The target is a peptidase S24/S26A/S26B/S26C domain-containing protein from Eubacteriales. Its site is built mostly of strands and loops, with polar and charged groups beside a hydrophobic patch.

Target sequence: MLADYLGVTTSELLGEAPGSSSSGIRVPVLGTIPAGIPLDAIEDILDWEEIPAAWATGGRQYFGLRVRGDSMYPRYLDGDTVILKKETTCESGDDCAVLVNGSEATLKQVMIKGDGSLELRPTNPAYPPRTYSPAEIESIPVQIIGVVVELRRKIK

Starting 68-residue minibinder: SLARLRRLERDLANYRYSLRRAARLIARAKARGRPGHYRVYVAQYPRTKRMYRRTLRAYRREARRLAQ

Structure prediction before any mutation:
């Protein structure tokens, strides 16, 4: 293919604008995640981060979230940005963005217990964890909306 | 727009992946004699399925608009 020989993408030959992130994609860094609003409709965008385009293969999607406060200290500091994979499941022990009962989403370490109970843990020991029994999960909506895959911290 | 259609396609793919993964984990836990292990995914599944269907309708509307 001529595009391959010249080191350009097929998109560039089809007239798509130069400066598109052909090797990377931009994801929004959100300030808050209100319940009931699709992620792509959230207006509180604080910044943009670039991730490798290869991360998004197979329909995988990502977003950023600005860390506020110290409930996830020392793992995350106030002002950090985390990149999350948009996903409704996780491994037990993962840090996730979680919606509980219509509140805005927060970061928690998620522990999935063998009996079906769910523990949401701030990583800062000064903040108590919250455990939801299997019965509580039936009546209190708890929704994983993303799994943290990367920390970005600006030093200067 | 075409950009919107492509975005909806990605959302649909992500929902399909999420639904399949949750279903697989739930089924595996049942097979291992632990049907309640992923209670949180069972509770979330209908919401994810509704969002998938809403997105599919939006995709079909957008595809029809662009074909006219």
């Amino acid at each position: 293919m001529l595009a391959d020989y010249l080191g350009v993408t097929t998109s560039e030959l089809l007239g798509e604008a130069p400066g598109s992130s052909s090797s990377g994609i931009r994801v929004p860094v959100l300030g808050t995640i209100p319940a009931g609003i699709p992620l792509d409709a959230i207006e509180d965008i604080l910044d943009w981060e670039e991730i490798p385009a290869a991360w998004a293969t197979g329909g995988r999607q990502y977003f950023g979230l600005r860390v506020r406060g110290d409930s996830m200290y020392p793992r995350y500091l106030d002002g950090d940005t985390v990149i999350l994979k948009k996903e409704t499941t996780c491994e037990s022990g993962d840090d996730c963005a979680v919606l509980v009962n219509g509140s805005e989403a927060t970061l928690k370490q998620v522990m999935i217990k063998g009996d079906g109970s769910l523990e949401l843990r701030p990583t800062n020991p000064a903040y108590p964890p919250r455990t939801y029994s299997p019965a509580e999960i039936e009546s209190i909506p708890v929704q994983i909306i993303g799994v943290v895959v990367e920390l970005r911290r600006k030093i200067k | 727009s075409l950009a919107r259609l492509r975005r909806l396609e990605r959302d649909l793919a992500n929902y399909r992946y999420s639904l399949r993964r949750a279903a697989r984990l739930i089924a595996r836990a049942k097979a291992r004699g632990r049907p309640g292990h992923y209670r949180v995914y069972v509770a979330q599944y209908p919401r994810t399925k509704r969002m998938y269907r809403r997105t599919l309708r939006a995709y079909r509307r957008e595809a029809r608009r662009l074909a006219q």

Binder helix 1 runs past target Q61 and the E87–E91 loop, while helix 2 covers target I112, L118 and I137. All structures here are modeled, and every verdict on binding is a prediction drawn from them, not a measurement. Each step mutates the best binder so far, called the reference.

Q: What does Y17K/R21H do to the starting design?

A: Predicted binding is greatly reduced. Binder Y17 only grazes target K85 and E87, but R21 forms salt bridges with target E87 and E91 and a hydrogen bond to T89. Shorter, mostly uncharged histidine may not replace these links, though the variant cannot be placed reliably and neither mutation is isolated.

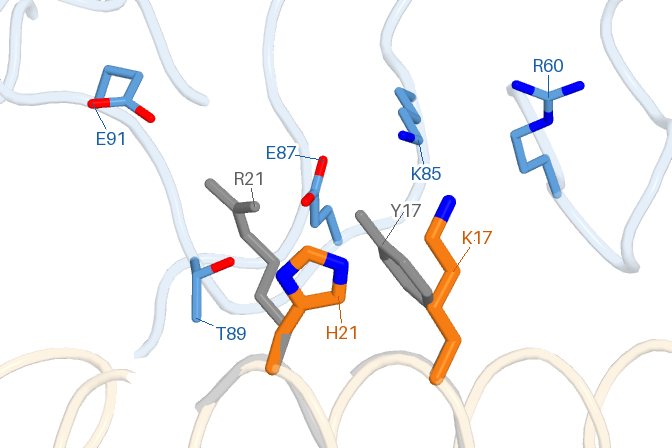
Y17K/R21H overlaid on the reference pose near target K85, E87 and E91, with old side chains gray, new ones orange and target residues blue. Each close-up shows one of several predicted models, with close polar atoms joined by dashes; the text counts only contacts that most of the models share.

Q: How does N14D/R21S fare?

A: It falls far behind in the prediction, again without a dependable binding geometry. Serine lacks the reach and charge of binder R21, and position 14, lightly touching target G59, Q61 and K86 in the reference, becomes negative. Either change could be responsible.

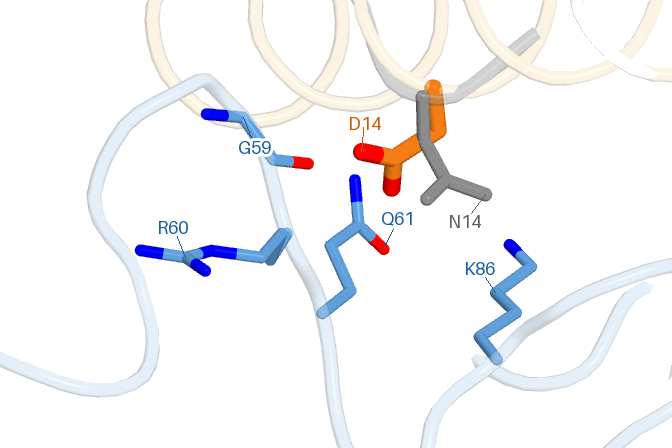
N14D overlaid on the reference pose near target G59, Q61 and K86.

Q: On helix 2, what about G36S/Y41L?

A: It underperforms in silico. Binder Y41 rests against target T89 and I112 and hydrogen-bonds to the C90 backbone. Leucine, lacking the ring and hydroxyl, keeps only T89, while binder position 36 stays peripheral. The binder shifts, and new hydrogen bonds from its Y17 to target K85 and E87 apparently do not compensate.

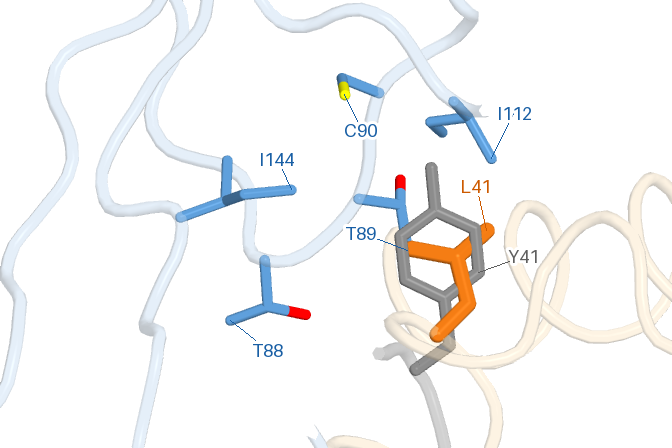
Y41L beside target T89, C90 and I112.

Q: What follows from L25V/H37F?

A: The pair is predicted to be strongly deleterious. In the reference, binder L25 meets target T89 and binder H37 meets target G114. Valine shortens one side chain and phenylalanine enlarges the other, but with no trustworthy placement the cause remains open.

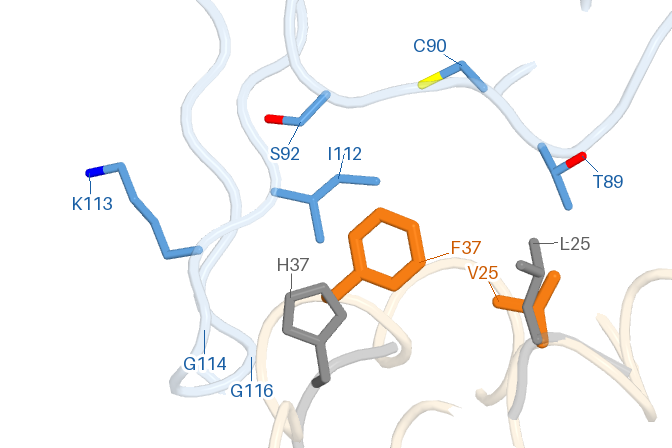
L25V/H37F overlaid on the reference pose near target T89, I112 and G114.

Q: Does R10Q/G36N change anything?

A: Predicted binding is essentially unchanged. Binder position 10 trades a backbone hydrogen bond with target Q61 for a faint contact, and position 36 still skims target D115 and G116. That bond seems to contribute little.

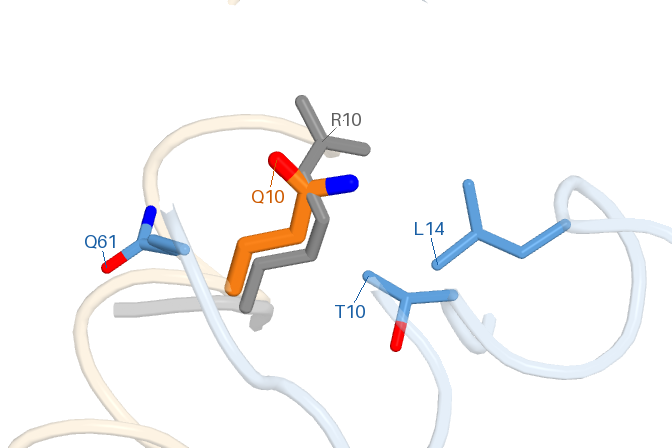
R10Q near target T10, L14 and Q61.

Q: Where does L25F/A43T land?

A: It is predicted to be neutral, so the start remains the reference. Binder F25 reaches target E91 as well as T89, and binder T43 settles against target I137 and E138. Added contact alone evidently need not help.

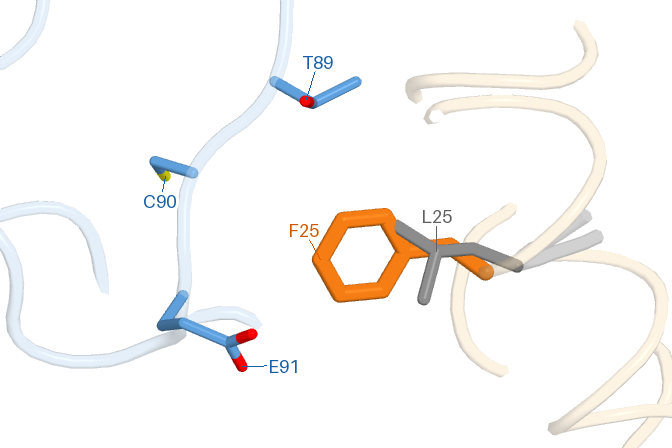
L25F beside target T89, C90 and E91.

Q: What happens with A3P/S18N?

A: It comes out far ahead in the prediction and becomes the reference. Binder S18 simply leans on target T88, whereas N18 hydrogen-bonds to the backbone of target K86 and T88. The pose shifts, and binder N14 now bonds to the backbone of target G59 and K86, although binder R39 loses its salt bridge to target E138. An amide both donates and accepts hydrogen bonds, which suits exposed backbone. Binder position 3 has no lasting contact before or after, but its contribution cannot be separated out.

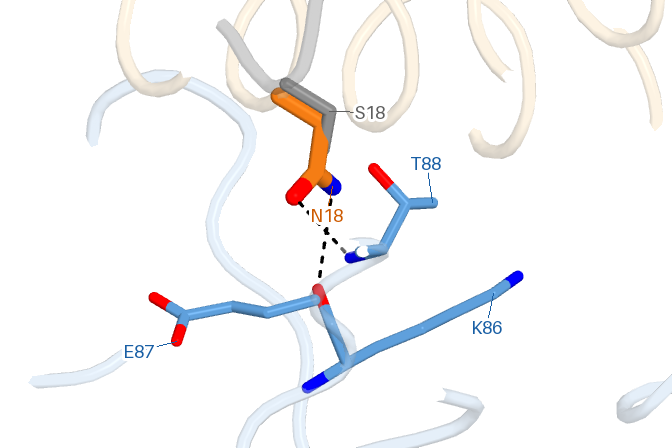
S18N beside target K86, E87 and T88.

Q: From here, what does N14S/N18E do?

A: It is computed to be highly unfavorable. Both binder positions lose their hydrogen bonds to the target backbone: S14 retains contact with target Q61, and E18 merely brushes target K86 and T88. Serine is plausibly too short, while glutamate is longer and its charged side chain cannot donate a hydrogen bond.

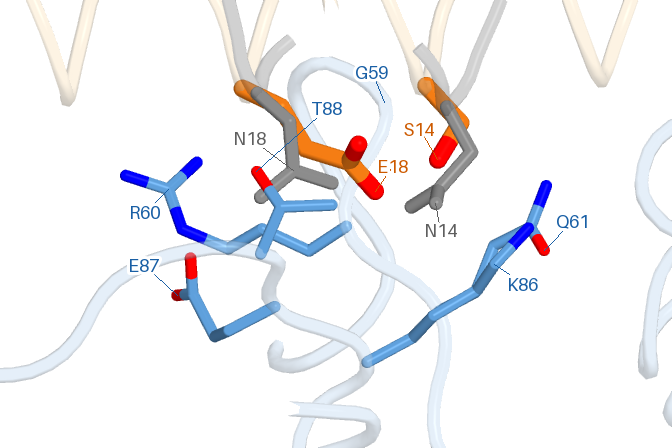
N14S/N18E near target G59, Q61, K86 and T88.

Q: How does A43L/P46A compare?

A: It outperforms the reference in silico and is carried forward. Binder A43 hardly reaches target I137, whereas L43 makes a nonpolar contact with target P134. Binder position 46 stays off the interface, but removing proline may regularize helix 2. Consistent with that, binder R47 now hydrogen-bonds to the backbone of target E138 and lies against P141. The credit belongs to the pair.

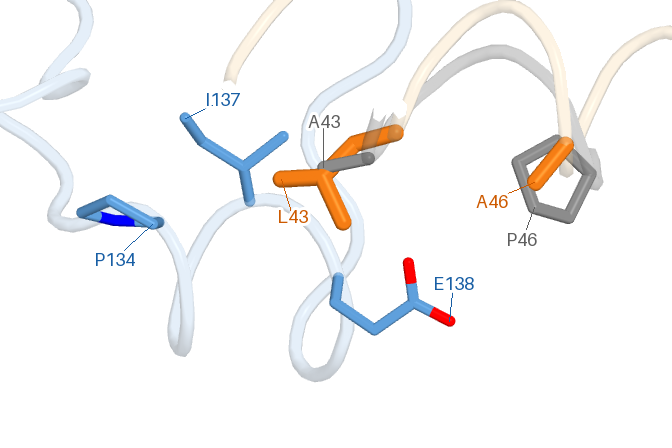
A43L/P46A with target P134, I137 and E138.

Q: What is the effect of N18D/Q44N?

A: Predicted binding is reduced. Binder D18 keeps asparagine's shape but loses the hydrogen bonds to the backbone of target K86 and T88, and puts a negative charge near target E87. That probably outweighs the hydrogen bond binder N44 adds to target T89, although the mutations are not tested apart.

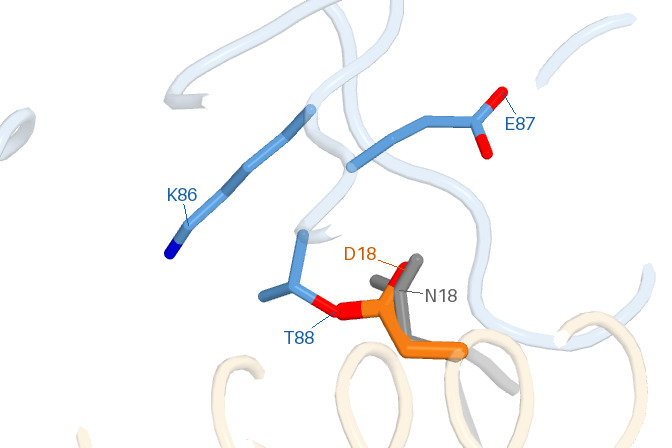
N18D beside target K86, E87 and T88.

Q: And R7F/R39H?

A: The two designs are about level in the prediction. Binder F7 largely lets go of target D40, while binder H39 keeps contact with target P134 and adds a hydrogen bond to its backbone. Bonds to the backbone of target G114 and E138 disappear elsewhere, so gains and losses may cancel.

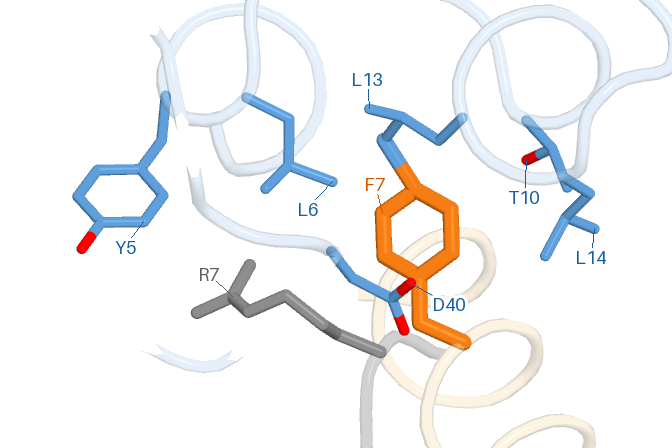
R7F near target Y5, L6 and D40.

Q: What comes of R7K/R21K?

A: This step is predicted to be neutral. Binder K7 forms a salt bridge with target D40, and binder K21 preserves arginine's salt bridge to target E87 and hydrogen bond to T89. With the charge conserved, lysine makes much the same interactions.

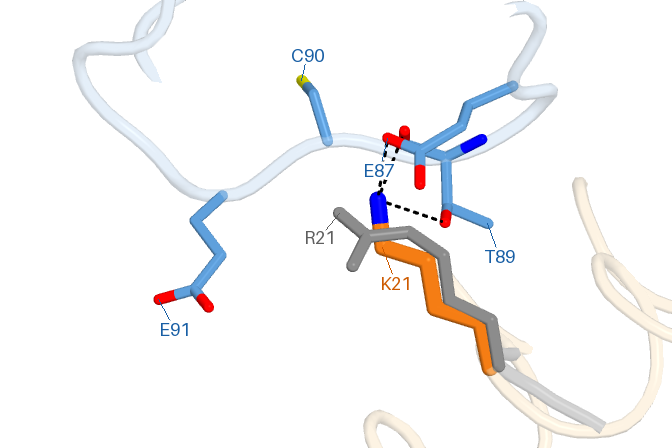
R21K beside target E87, T89 and E91.

Q: How does D11A/L25Y turn out?

A: Predicted binding stays about the same. Removing binder D11 sacrifices a salt bridge with target K86 but also relieves a like-charge approach to target D40, possibly an even trade. Binder position 25 exchanges contact with target T89 for a hydrogen bond to target E91.

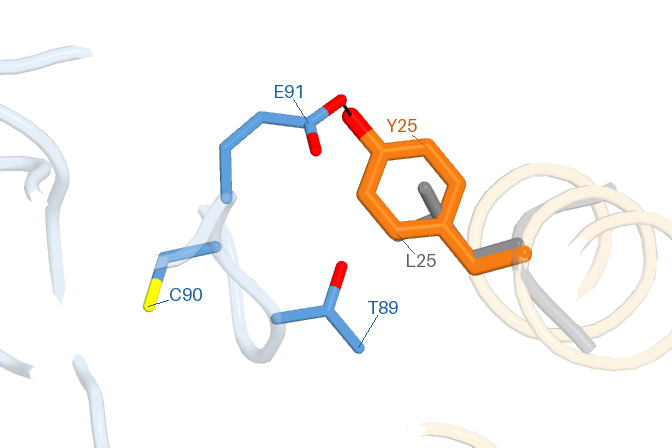
L25Y beside target T89, C90 and E91.

Q: What about R7K/A13L?

A: It roughly ties the reference in silico. Binder K7 again pairs with target D40 without evident benefit, and binder L13, despite its bulk, only skirts target G59, as alanine does.

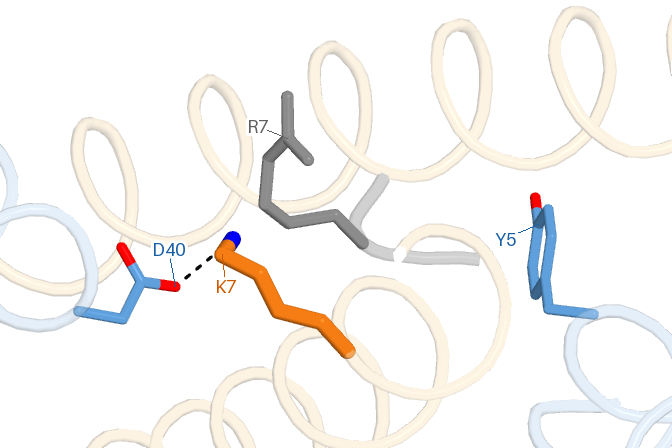
R7K near target Y5 and D40.

Q: What should we expect from D11T/R21G?

A: It is computed to be about neutral. Binder T11 loses the salt bridge to target K86 along with the repulsion from D40, and binder G21 gives up target E87 and T89 entirely. The contacts do not readily explain this tolerance. Perhaps binder N14 and N18 now hold helix 1 well enough, or perhaps the earlier setbacks involving R21 stem from the accompanying mutations.

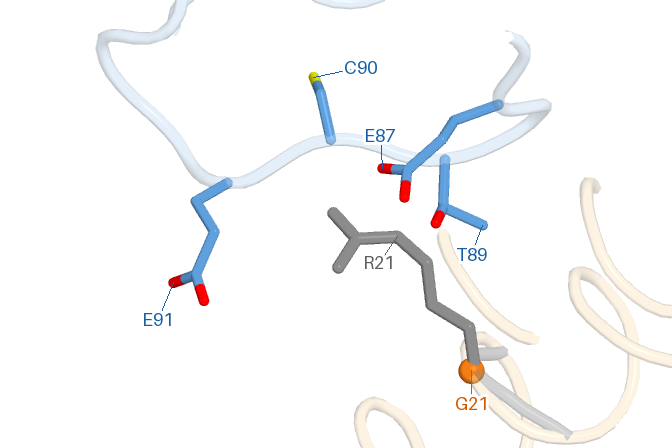
R21G beside target E87, T89 and E91.

Q: What does N18S/L43A do?

A: It comes out behind in the prediction. Both binder positions revert to their starting residues: S18 loses the hydrogen bonds to the backbone of target K86 and T88, and A43 no longer reaches target P134. Since binder P3 and A46 remain, at least one of N18 and L43 appears to matter in its own right.

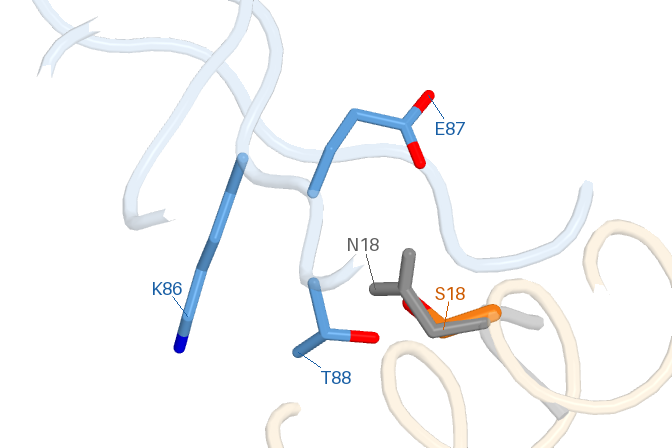
N18S beside target K86, E87 and T88.

The best design overall carries A3P/S18N/A43L/P46A, and its predicted binding is greatly improved over the start.

Final sequence: SLPRLRRLERDLANYRYNLRRAARLIARAKARGRPGHYRVYVLQYARTKRMYRRTLRAYRREARRLAQ

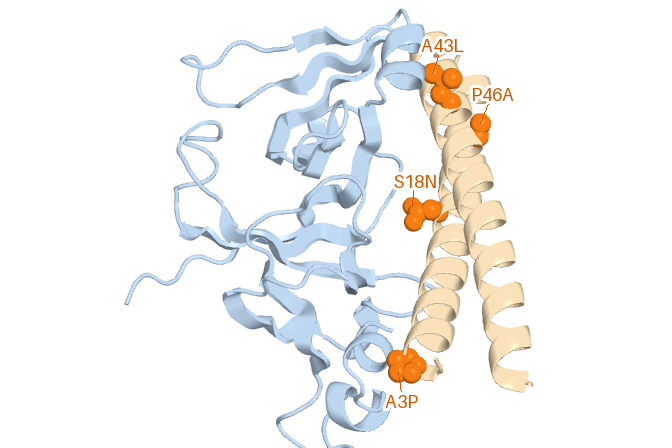
The final complex, with the target pale blue, the binder pale orange and the A3P/S18N/A43L/P46A side chains as orange spheres.

On binder helix 1, the predictions favor short, neutral amides that engage the target's backbone: N14 for target G59 and K86, and N18 for target K86 and T88. Between them, binder Y17 lays its ring on the target and hydrogen-bonds to target K85 and E87.

On helix 2, they favor Y41, whose ring and hydroxyl suit target I112 and the C90 backbone, beside nonpolar V40 on target I112 and L118. They also favor leucine at binder position 43, against target P134, together with alanine rather than proline at 46, a setting in which binder R47 reaches the backbone of target E138.

Binder positions 7, 11, 13, 21, 25 and 39 tolerate the replacements tried in the final design. The changes to avoid, all judged from paired mutations, are acids or serine at binder positions 14 and 18, leucine at 41, and the combinations Y17K/R21H and L25V/H37F.